User: How can a minibinder grip a mostly helical surface crowded with acidic side chains, with only a lysine and a small nonpolar patch for contrast? The target is an Fe-S metabolism associated domain-containing protein from Actinomycetota.

Target sequence: MTMPAPLAEVVSDFGEVHGQDKLKLLLEFADELPALPSTLEEAAMEPVPECQSPLFLHVDASDTEHVRLFFSAPAEAPTTRGFASILAAGLDGQSAADILAVPDDFYAELGLAALISPLRLRGMSAMLARIKRRLRATT

Starting binder: NYEKEINAARAIYRYFKRNDGGTREQLIRAIEKYKRRYREEERLEREAEDEEERDHHRRIIIILVRIIRHLQRKLQ

A model of the two together, with the target as the first chain:
């Protein structure tokens, strides 16, 4: 498995719940999204326009062995927040190499395709793609 | 109220994510404790009088599954 252990745990959690309960789990992740540190504002962050709600991303790879990921999304967009929170939970603090090794389509393993529109799943895929692009540019 | 109960369950999960949970015996006892709570929440969900109450118990059940599975992974 090419996933960091924290991300693999998230995938396993989604595998333990079925049907509409996956959406309830996604909402739990949305509530867990860390707030931005006070020194980071959305104006300094990369927008992810593929998301259907405002989402901003910042990748700090100054230490390539412990990459930091920061997300900002409105509380009124719990699906978008949930996706960001999954990536934060699974990838924050991991090495750039381990993040780059994550399959681009890992989100398929969450089992949300029947529950969430392809357009919203594309937003999650775009978040990962942009994280990887930033890491390749700085490493 | 419902939000307080949800937040209490979340705090339990966060506690175990941040801590080793103790000895193997303590982990086994915790798993059995949360399995008992899981079964009680299933009963309350079946007996719920409206959709809001039923949804509340289902949300607690989902958090309990995360707690139990996390503790089980620690034993492996």
């Amino acid at each position: 498995m090419t996933m960091p252990a924290p991300l693999a745990e998230v995938v396993s959690d989604f595998g333990e719940v079925h049907g509409q309960d996956k959406l309830k789990l996604l909402l739990e992740f949305a509530d867990e999204l860390p707030a931005l540190p006070s020194t980071l504002e959305e104006a300094a962050m990369e927008p992810v326009p593929e998301c259907q709600s405002p989402l901003f991303l910042h990748v700090d790879a100054s230490d390539t062995e412990h990459v930091r990921l920061f997300f900002s999304a409105p509380a009124e967009a719990p699906t978008t927040r949930g996706f960001a929170s999954i990536l934060a939970a699974g990838l924050d603090g991991q090495s750039a190499a381990d993040i780059l090794a994550v399959p681009d389509d890992f989100y398929a393993e969450l089992g949300l395709a029947a529950l969430i529109s392809p357009l919203r799943l594309r937003g999650m895929s775009a978040m990962l793609a942009r994280i990887k692009r930033r890491l390749r540019a700085t490493t | 109220n419902y939000e307080k109960e949800i937040n209490a369950a979340r705090a339990i999960y966060r506690y175990f994510k941040r801590n080793d949970g103790g000895t193997r015996e303590q982990l086994i006892r915790a798993i059995e404790k949360y399995k008992r709570r899981y079964r009680e929440e299933e009963r309350l969900e079946r007996e719920a009088e409206d959709e809001e109450e039923r949804d509340h118990h289902r949300r607690i059940i989902i958090i309990l599954v995360r707690i139990i599975r996390h503790l089980q992974r620690k034993l492996q």

Advisor: The starting design meets those acids with positive charge. On binder helix 1, R10 pairs with the target's E28 and D31. Helix 3 supplies a row of arginines, rests I62 against the target's L25, and offers D55 to the target's K24. All structures here are predicted, and the binding outcomes come from scoring their interfaces, not from measurement. Each variant is compared with the reference, the best design so far.

User: What happens with Y to N at position 13 and R to Y at position 59?

Advisor: The pair is predicted to be deleterious, so the start remains the reference. Binder R59 forms a salt bridge with target E28, while Y13 grazes the target's E9, D13 and E32. The variant cannot be placed reliably. Losing a positive charge may matter, but the two effects cannot be separated.

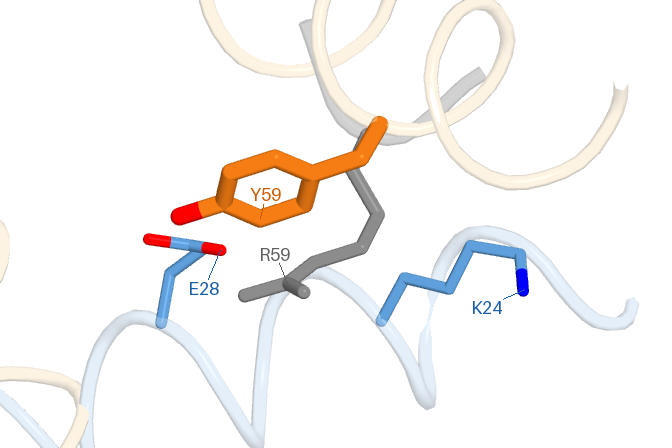
R to Y at position 59, overlaid on the earlier pose, with the old side chain gray, the new one orange, and target K24 and E28 blue. Only one of the repeated predictions is pictured each time, with dashes for its possible hydrogen bonds; the text follows the consensus of the predictions, so the two can differ.

User: And R to Q at position 14?

Advisor: This is predicted to be beneficial and is carried forward. The arginine on helix 1 has no stable partner, whereas glutamine brushes target E32. Salt bridges from binder K17 to target E9 and binder R66 to target D13 disappear, so the contacts do not readily explain the gain.

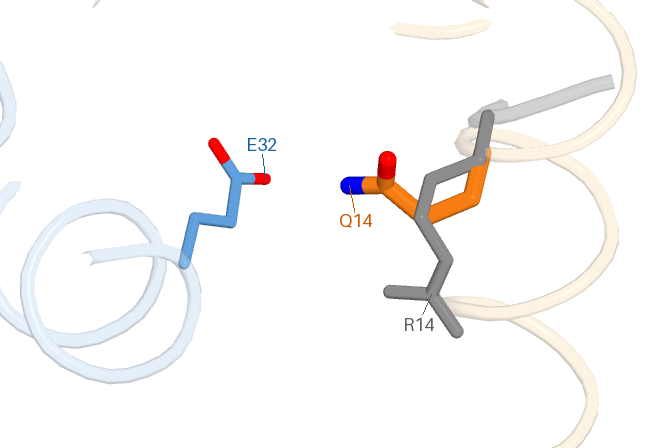
R to Q at position 14, with target E32.

User: What about Y to N at position 13 with I to K at position 63?

Advisor: The variant is far inferior by the score. In the reference, Y13 skims target E32 and I63 lies against target E28; afterwards, no dependable binding arrangement emerges. Lysine might seem suited to an acidic neighbour, but it gives up isoleucine's compact shape. Either replacement could be responsible.

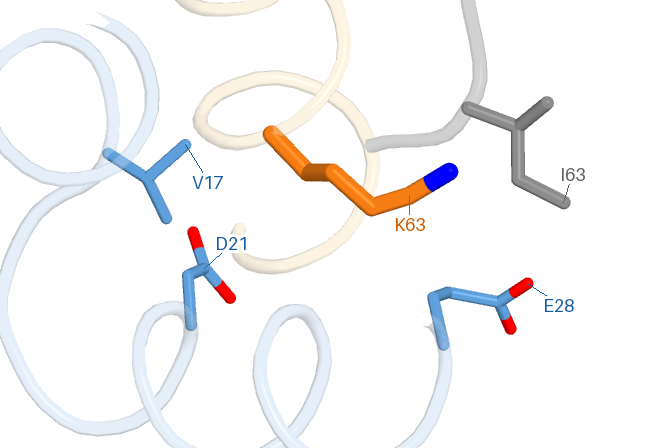
I to K at position 63, overlaid on the earlier pose, with target V17, D21 and E28.

User: How does V to I at position 65 fare?

Advisor: It is predicted to be highly beneficial and joins the reference. Valine on helix 3 only grazes target E16, and isoleucine has no lasting target contact. Elsewhere, binder Q14 gains a hydrogen bond to target E32, while binder R58 stops packing against target D21. The benefit may be indirect, since isoleucine is larger and generally suits helices better.

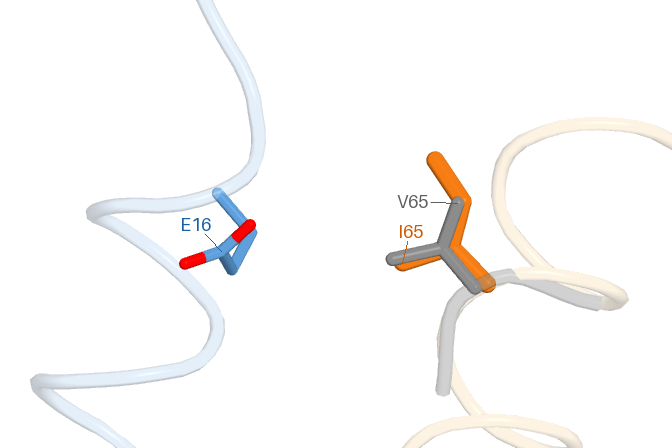
V to I at position 65, with target E16.

User: What does I to H at position 63 do?

Advisor: It is predicted to be very harmful. Histidine keeps the packing against target E28 and adds a hydrogen bond to it. However, binder R10 and R59 lose their packing against target D31 and K24, respectively, and Q14 loses target E32. The new contacts apparently do not compensate.

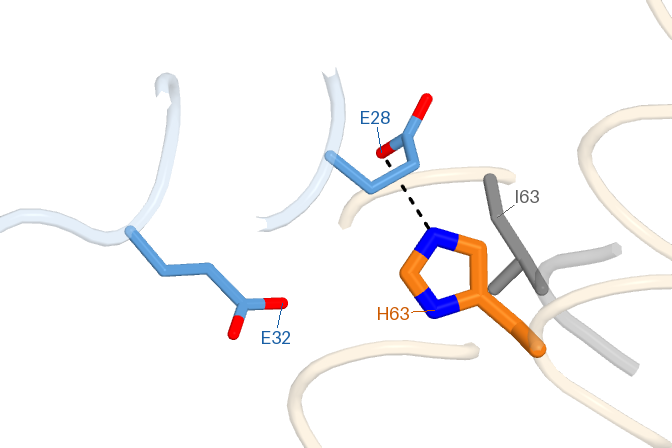
I to H at position 63, with target E28 and E32.

User: And Q to N at position 14?

Advisor: This replacement is predicted to be strongly deleterious. Glutamine hydrogen bonds to target E32, while the asparagine variant has no convincing placement. The amide sits on a side chain one carbon shorter, which suggests that reach matters.

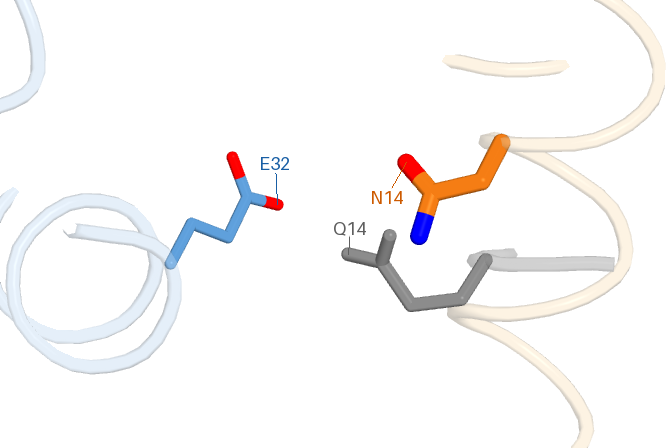
Q to N at position 14, with target E32.

User: What about I to F at position 63?

Advisor: By the score, it is far inferior. Both side chains lie against target E28, but the binder's R10, Q14 and R59 lose the same contacts as with histidine, although R59 gains a salt bridge to target E28. A ring may alter how the helices sit on the target.

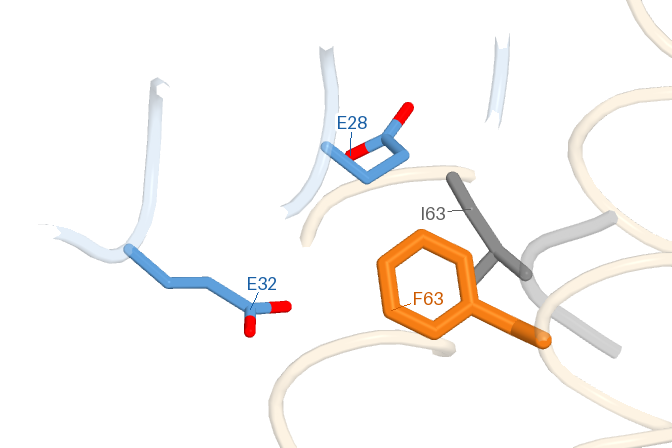
I to F at position 63, with target E28 and E32.

User: How about G to L at position 22 with R to G at position 69?

Advisor: Together they are predicted to be harmful. Binder position 22, in a loop, has no consistent target contact either way. R69 lies against target E16 and forms a salt bridge with it, and glycine does neither. That loss is a plausible cause, though replacing a flexible loop glycine could also contribute.

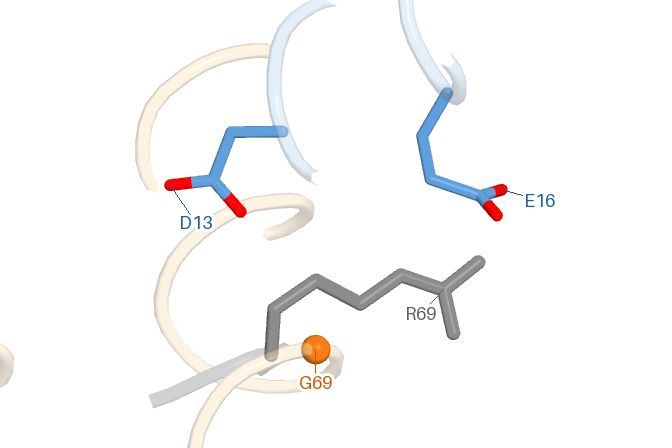
R to G at position 69, with target D13 and E16.

User: What follows from K to R at position 4 and Y to F at position 38?

Advisor: The combination is predicted to be very deleterious. These positions, on binder helices 1 and 2, hold no steady contact with the target before or after. Hydrogen bonds vanish from binder Q14 to target E32 and from binder R73 to the backbone of target E9, but the contacts do not show why.

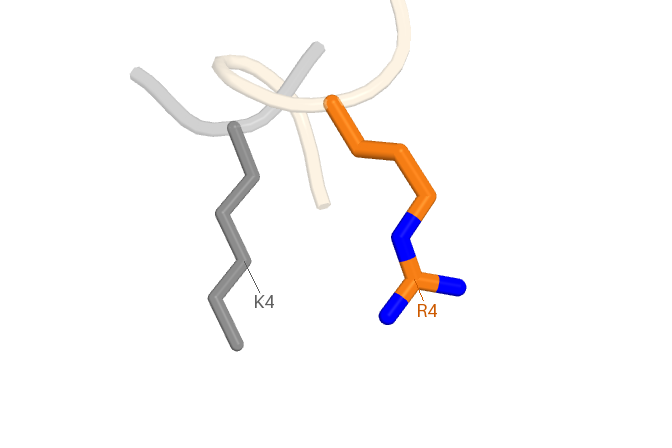
K to R at position 4, with no target residue near enough to draw.

User: And R to W at position 58 with I to E at position 62?

Advisor: This variant is far inferior by the score. Binder R58 pairs with target D21, and I62 nestles among the target's V17, D21, K24 and L25. With both replaced, the placement becomes uncertain. Removing a positive charge while putting an acid against a partly nonpolar patch probably suits the site poorly, though neither effect is isolated.

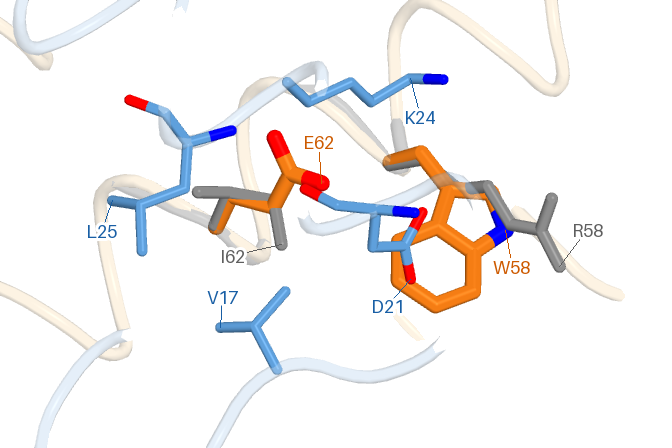
I to E at position 62 and R to W at position 58, overlaid on the earlier pose, with target V17, D21, K24 and L25.

User: What about R to I at position 58 alone?

Advisor: It is predicted to be very harmful. Isoleucine still leans against target K24 but cannot form arginine's salt bridge to target D21. Binder I62 also loses target V17, among other changes. Packing alone seems insufficient at position 58.

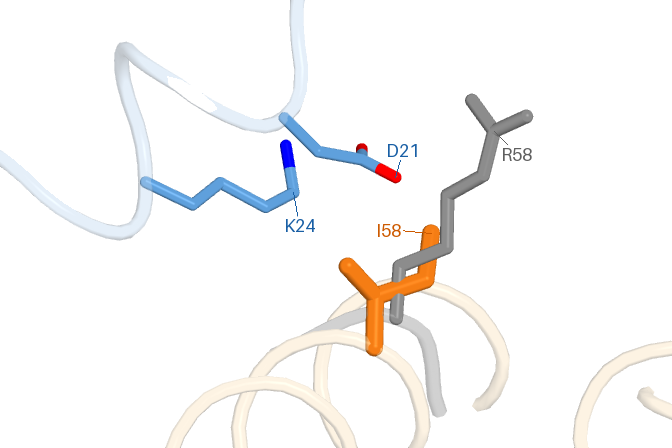
R to I at position 58, with target D21 and K24.

User: How do Y to F at position 34 and D to E at position 55 fare?

Advisor: They are predicted to be strongly deleterious. Position 34 on binder helix 2 has no stable target partner either way, and E55 preserves the salt bridge to target K24. Yet binder Q14, R59 and I62 lose contact with target E32, K24 and V17, respectively. This pair alone cannot assign the blame.

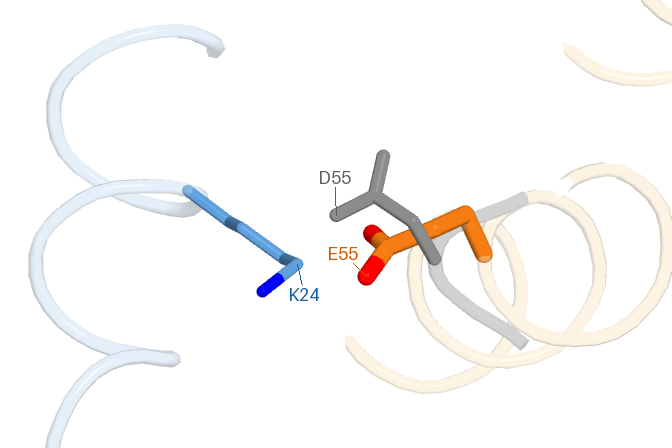
D to E at position 55, with target K24.

User: And R to H at position 66?

Advisor: The result is far inferior by the score. Binder R66 lies across the target's L25 and F29 and forms a salt bridge with its E32. With histidine, no trustworthy complex is predicted. Shorter and mostly uncharged, it probably cannot do both jobs.

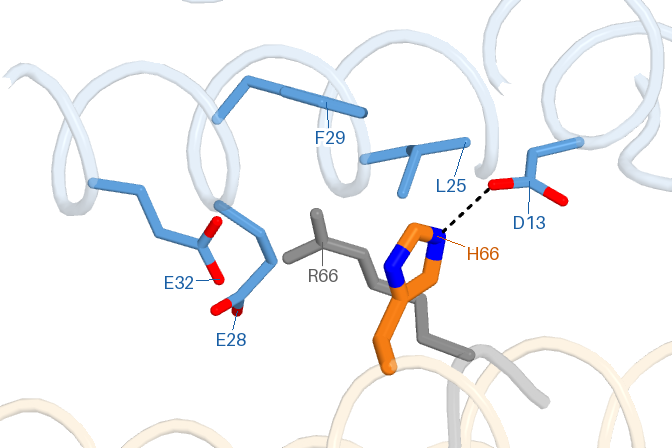
R to H at position 66, with target D13, L25, E28, F29 and E32.

User: What does D to E at position 55 do by itself?

Advisor: It is predicted to be very harmful. Aspartate pairs with target K24, whereas this variant cannot be positioned with confidence. The charge is unchanged, so the extra length is the likely problem, and it could account for the earlier pair's result.

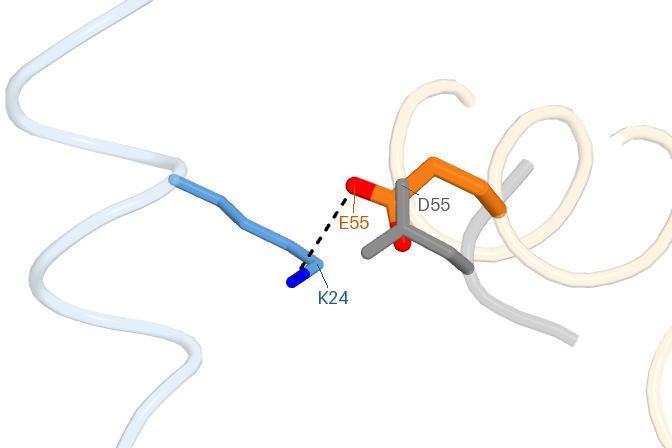
D to E at position 55, with target K24.

User: What about N to R at position 7 with Y to F at position 13?

Advisor: The pair is predicted to be helpful, and both replacements enter the reference. On helix 1, neither residue at position 7 holds a target contact, and F13 grazes target E32 as tyrosine does. Binder R66 gains packing against target E28. Extra positive charge may suit the acidic surface, but neither replacement can be credited alone.

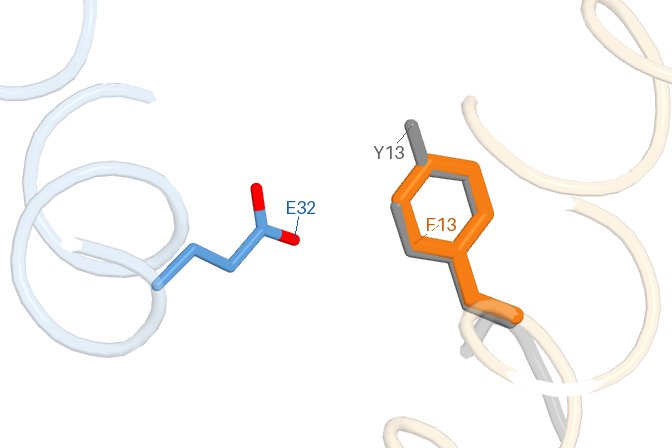
Y to F at position 13, with target E32.

User: And R to K at position 10?

Advisor: Lysine is predicted to be strongly deleterious. It keeps the salt bridge to target E28 but loses both the bridge and the packing with target D31. Arginine's broad guanidinium group seems better able to span the two acids.

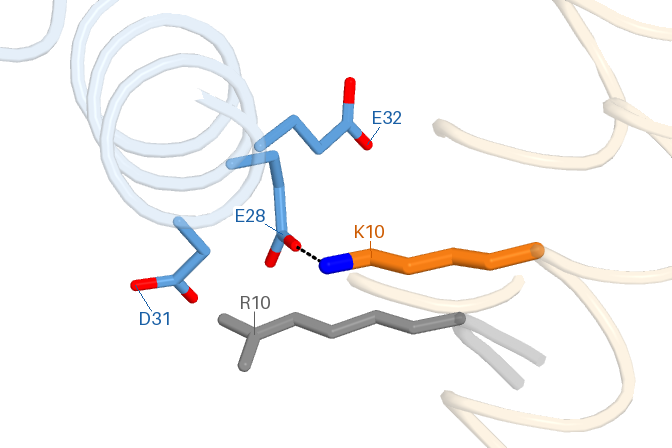
R to K at position 10, with target E28, D31 and E32.

User: How does D to E at position 55 fare in the current reference?

Advisor: Again it is far inferior by the score. A complex with D55 bridging to target K24 gives way to an uncertain placement, so the apparent preference for the shorter acid survives the changes on helix 1.

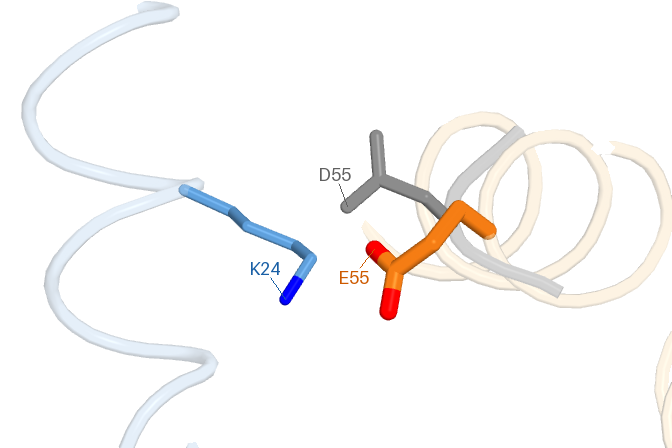
D to E at position 55, with target K24.

User: What happens with R to P at position 69?

Advisor: Proline is predicted to be very harmful. In this reference, R69 forms salt bridges with the target's D13 and E16 and a hydrogen bond with its S12. The variant has no reliable docked arrangement. Proline cannot supply those bonds and probably distorts helix 3.

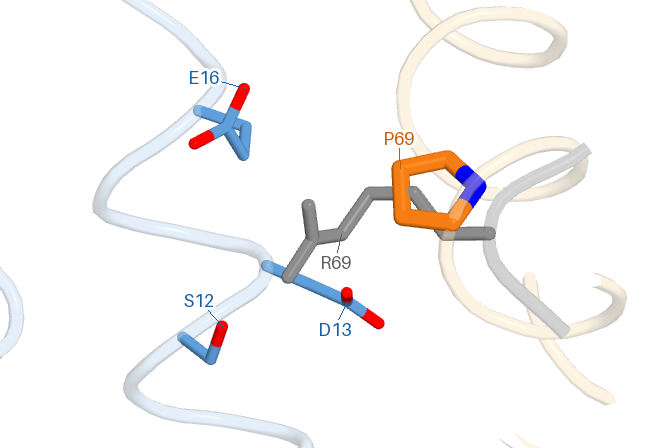
R to P at position 69, overlaid on the earlier pose, with target S12, D13 and E16.

User: And I to L at position 63?

Advisor: It is predicted to be highly deleterious. Leucine still rests against target E28, and new polar contacts appear along helix 3, but binder R10, Q14 and R59 suffer the same losses as with histidine and phenylalanine. Since leucine matches isoleucine in size, branching close to the backbone may be what counts.

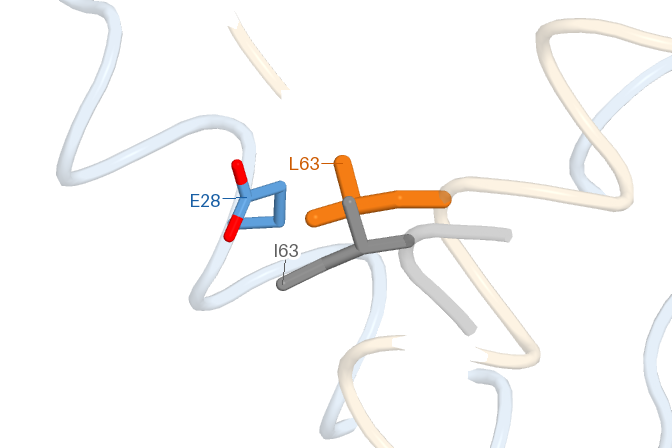
I to L at position 63, with target E28.

User: Which design ranks best overall?

Advisor: The one combining N to R at position 7, Y to F at position 13, R to Q at position 14 and V to I at position 65. It is far superior to the start by the score, and its interface is predicted with confidence.

Its sequence: NYEKEIRAARAIFQYFKRNDGGTREQLIRAIEKYKRRYREEERLEREAEDEEERDHHRRIIIILIRIIRHLQRKLQ

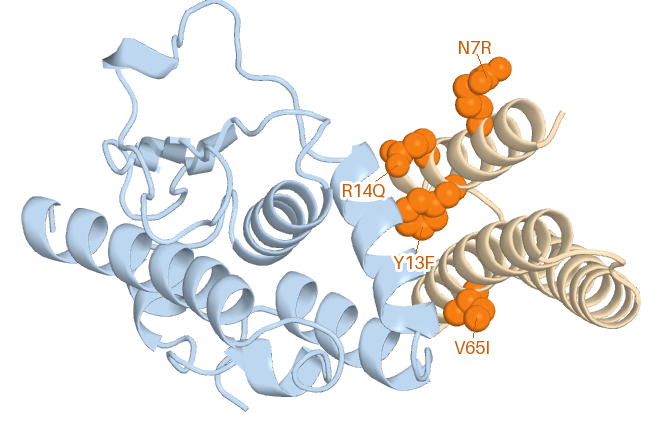
The whole final complex, with the target pale blue, the binder pale orange, and side chains that differ from the start as orange spheres.

User: What does this target want from a binder?

Advisor: The predictions favor arginines placed along its acids: binder R10 for target E28 and D31, R58 for D21, R66 for E32, R69 for D13 and E16, and R73 for D13. R66 also covers the target's nonpolar L25 and F29. Among these charges, they favor isoleucine at binder position 62, against target V17 and L25, and at 63, against target E28. Reach appears important, with aspartate at 55 for target K24 and glutamine at 14 for target E32. Isoleucine at 65 and the R7 and F13 pair seem to help indirectly.

The predictions argue against removing the interface arginines, putting helix breakers in helix 3, and assuming that similar side chains are interchangeable. Lysine at 10, asparagine at 14, glutamate at 55 and leucine at 63 all preserve the general chemistry, yet each sharply weakens predicted binding.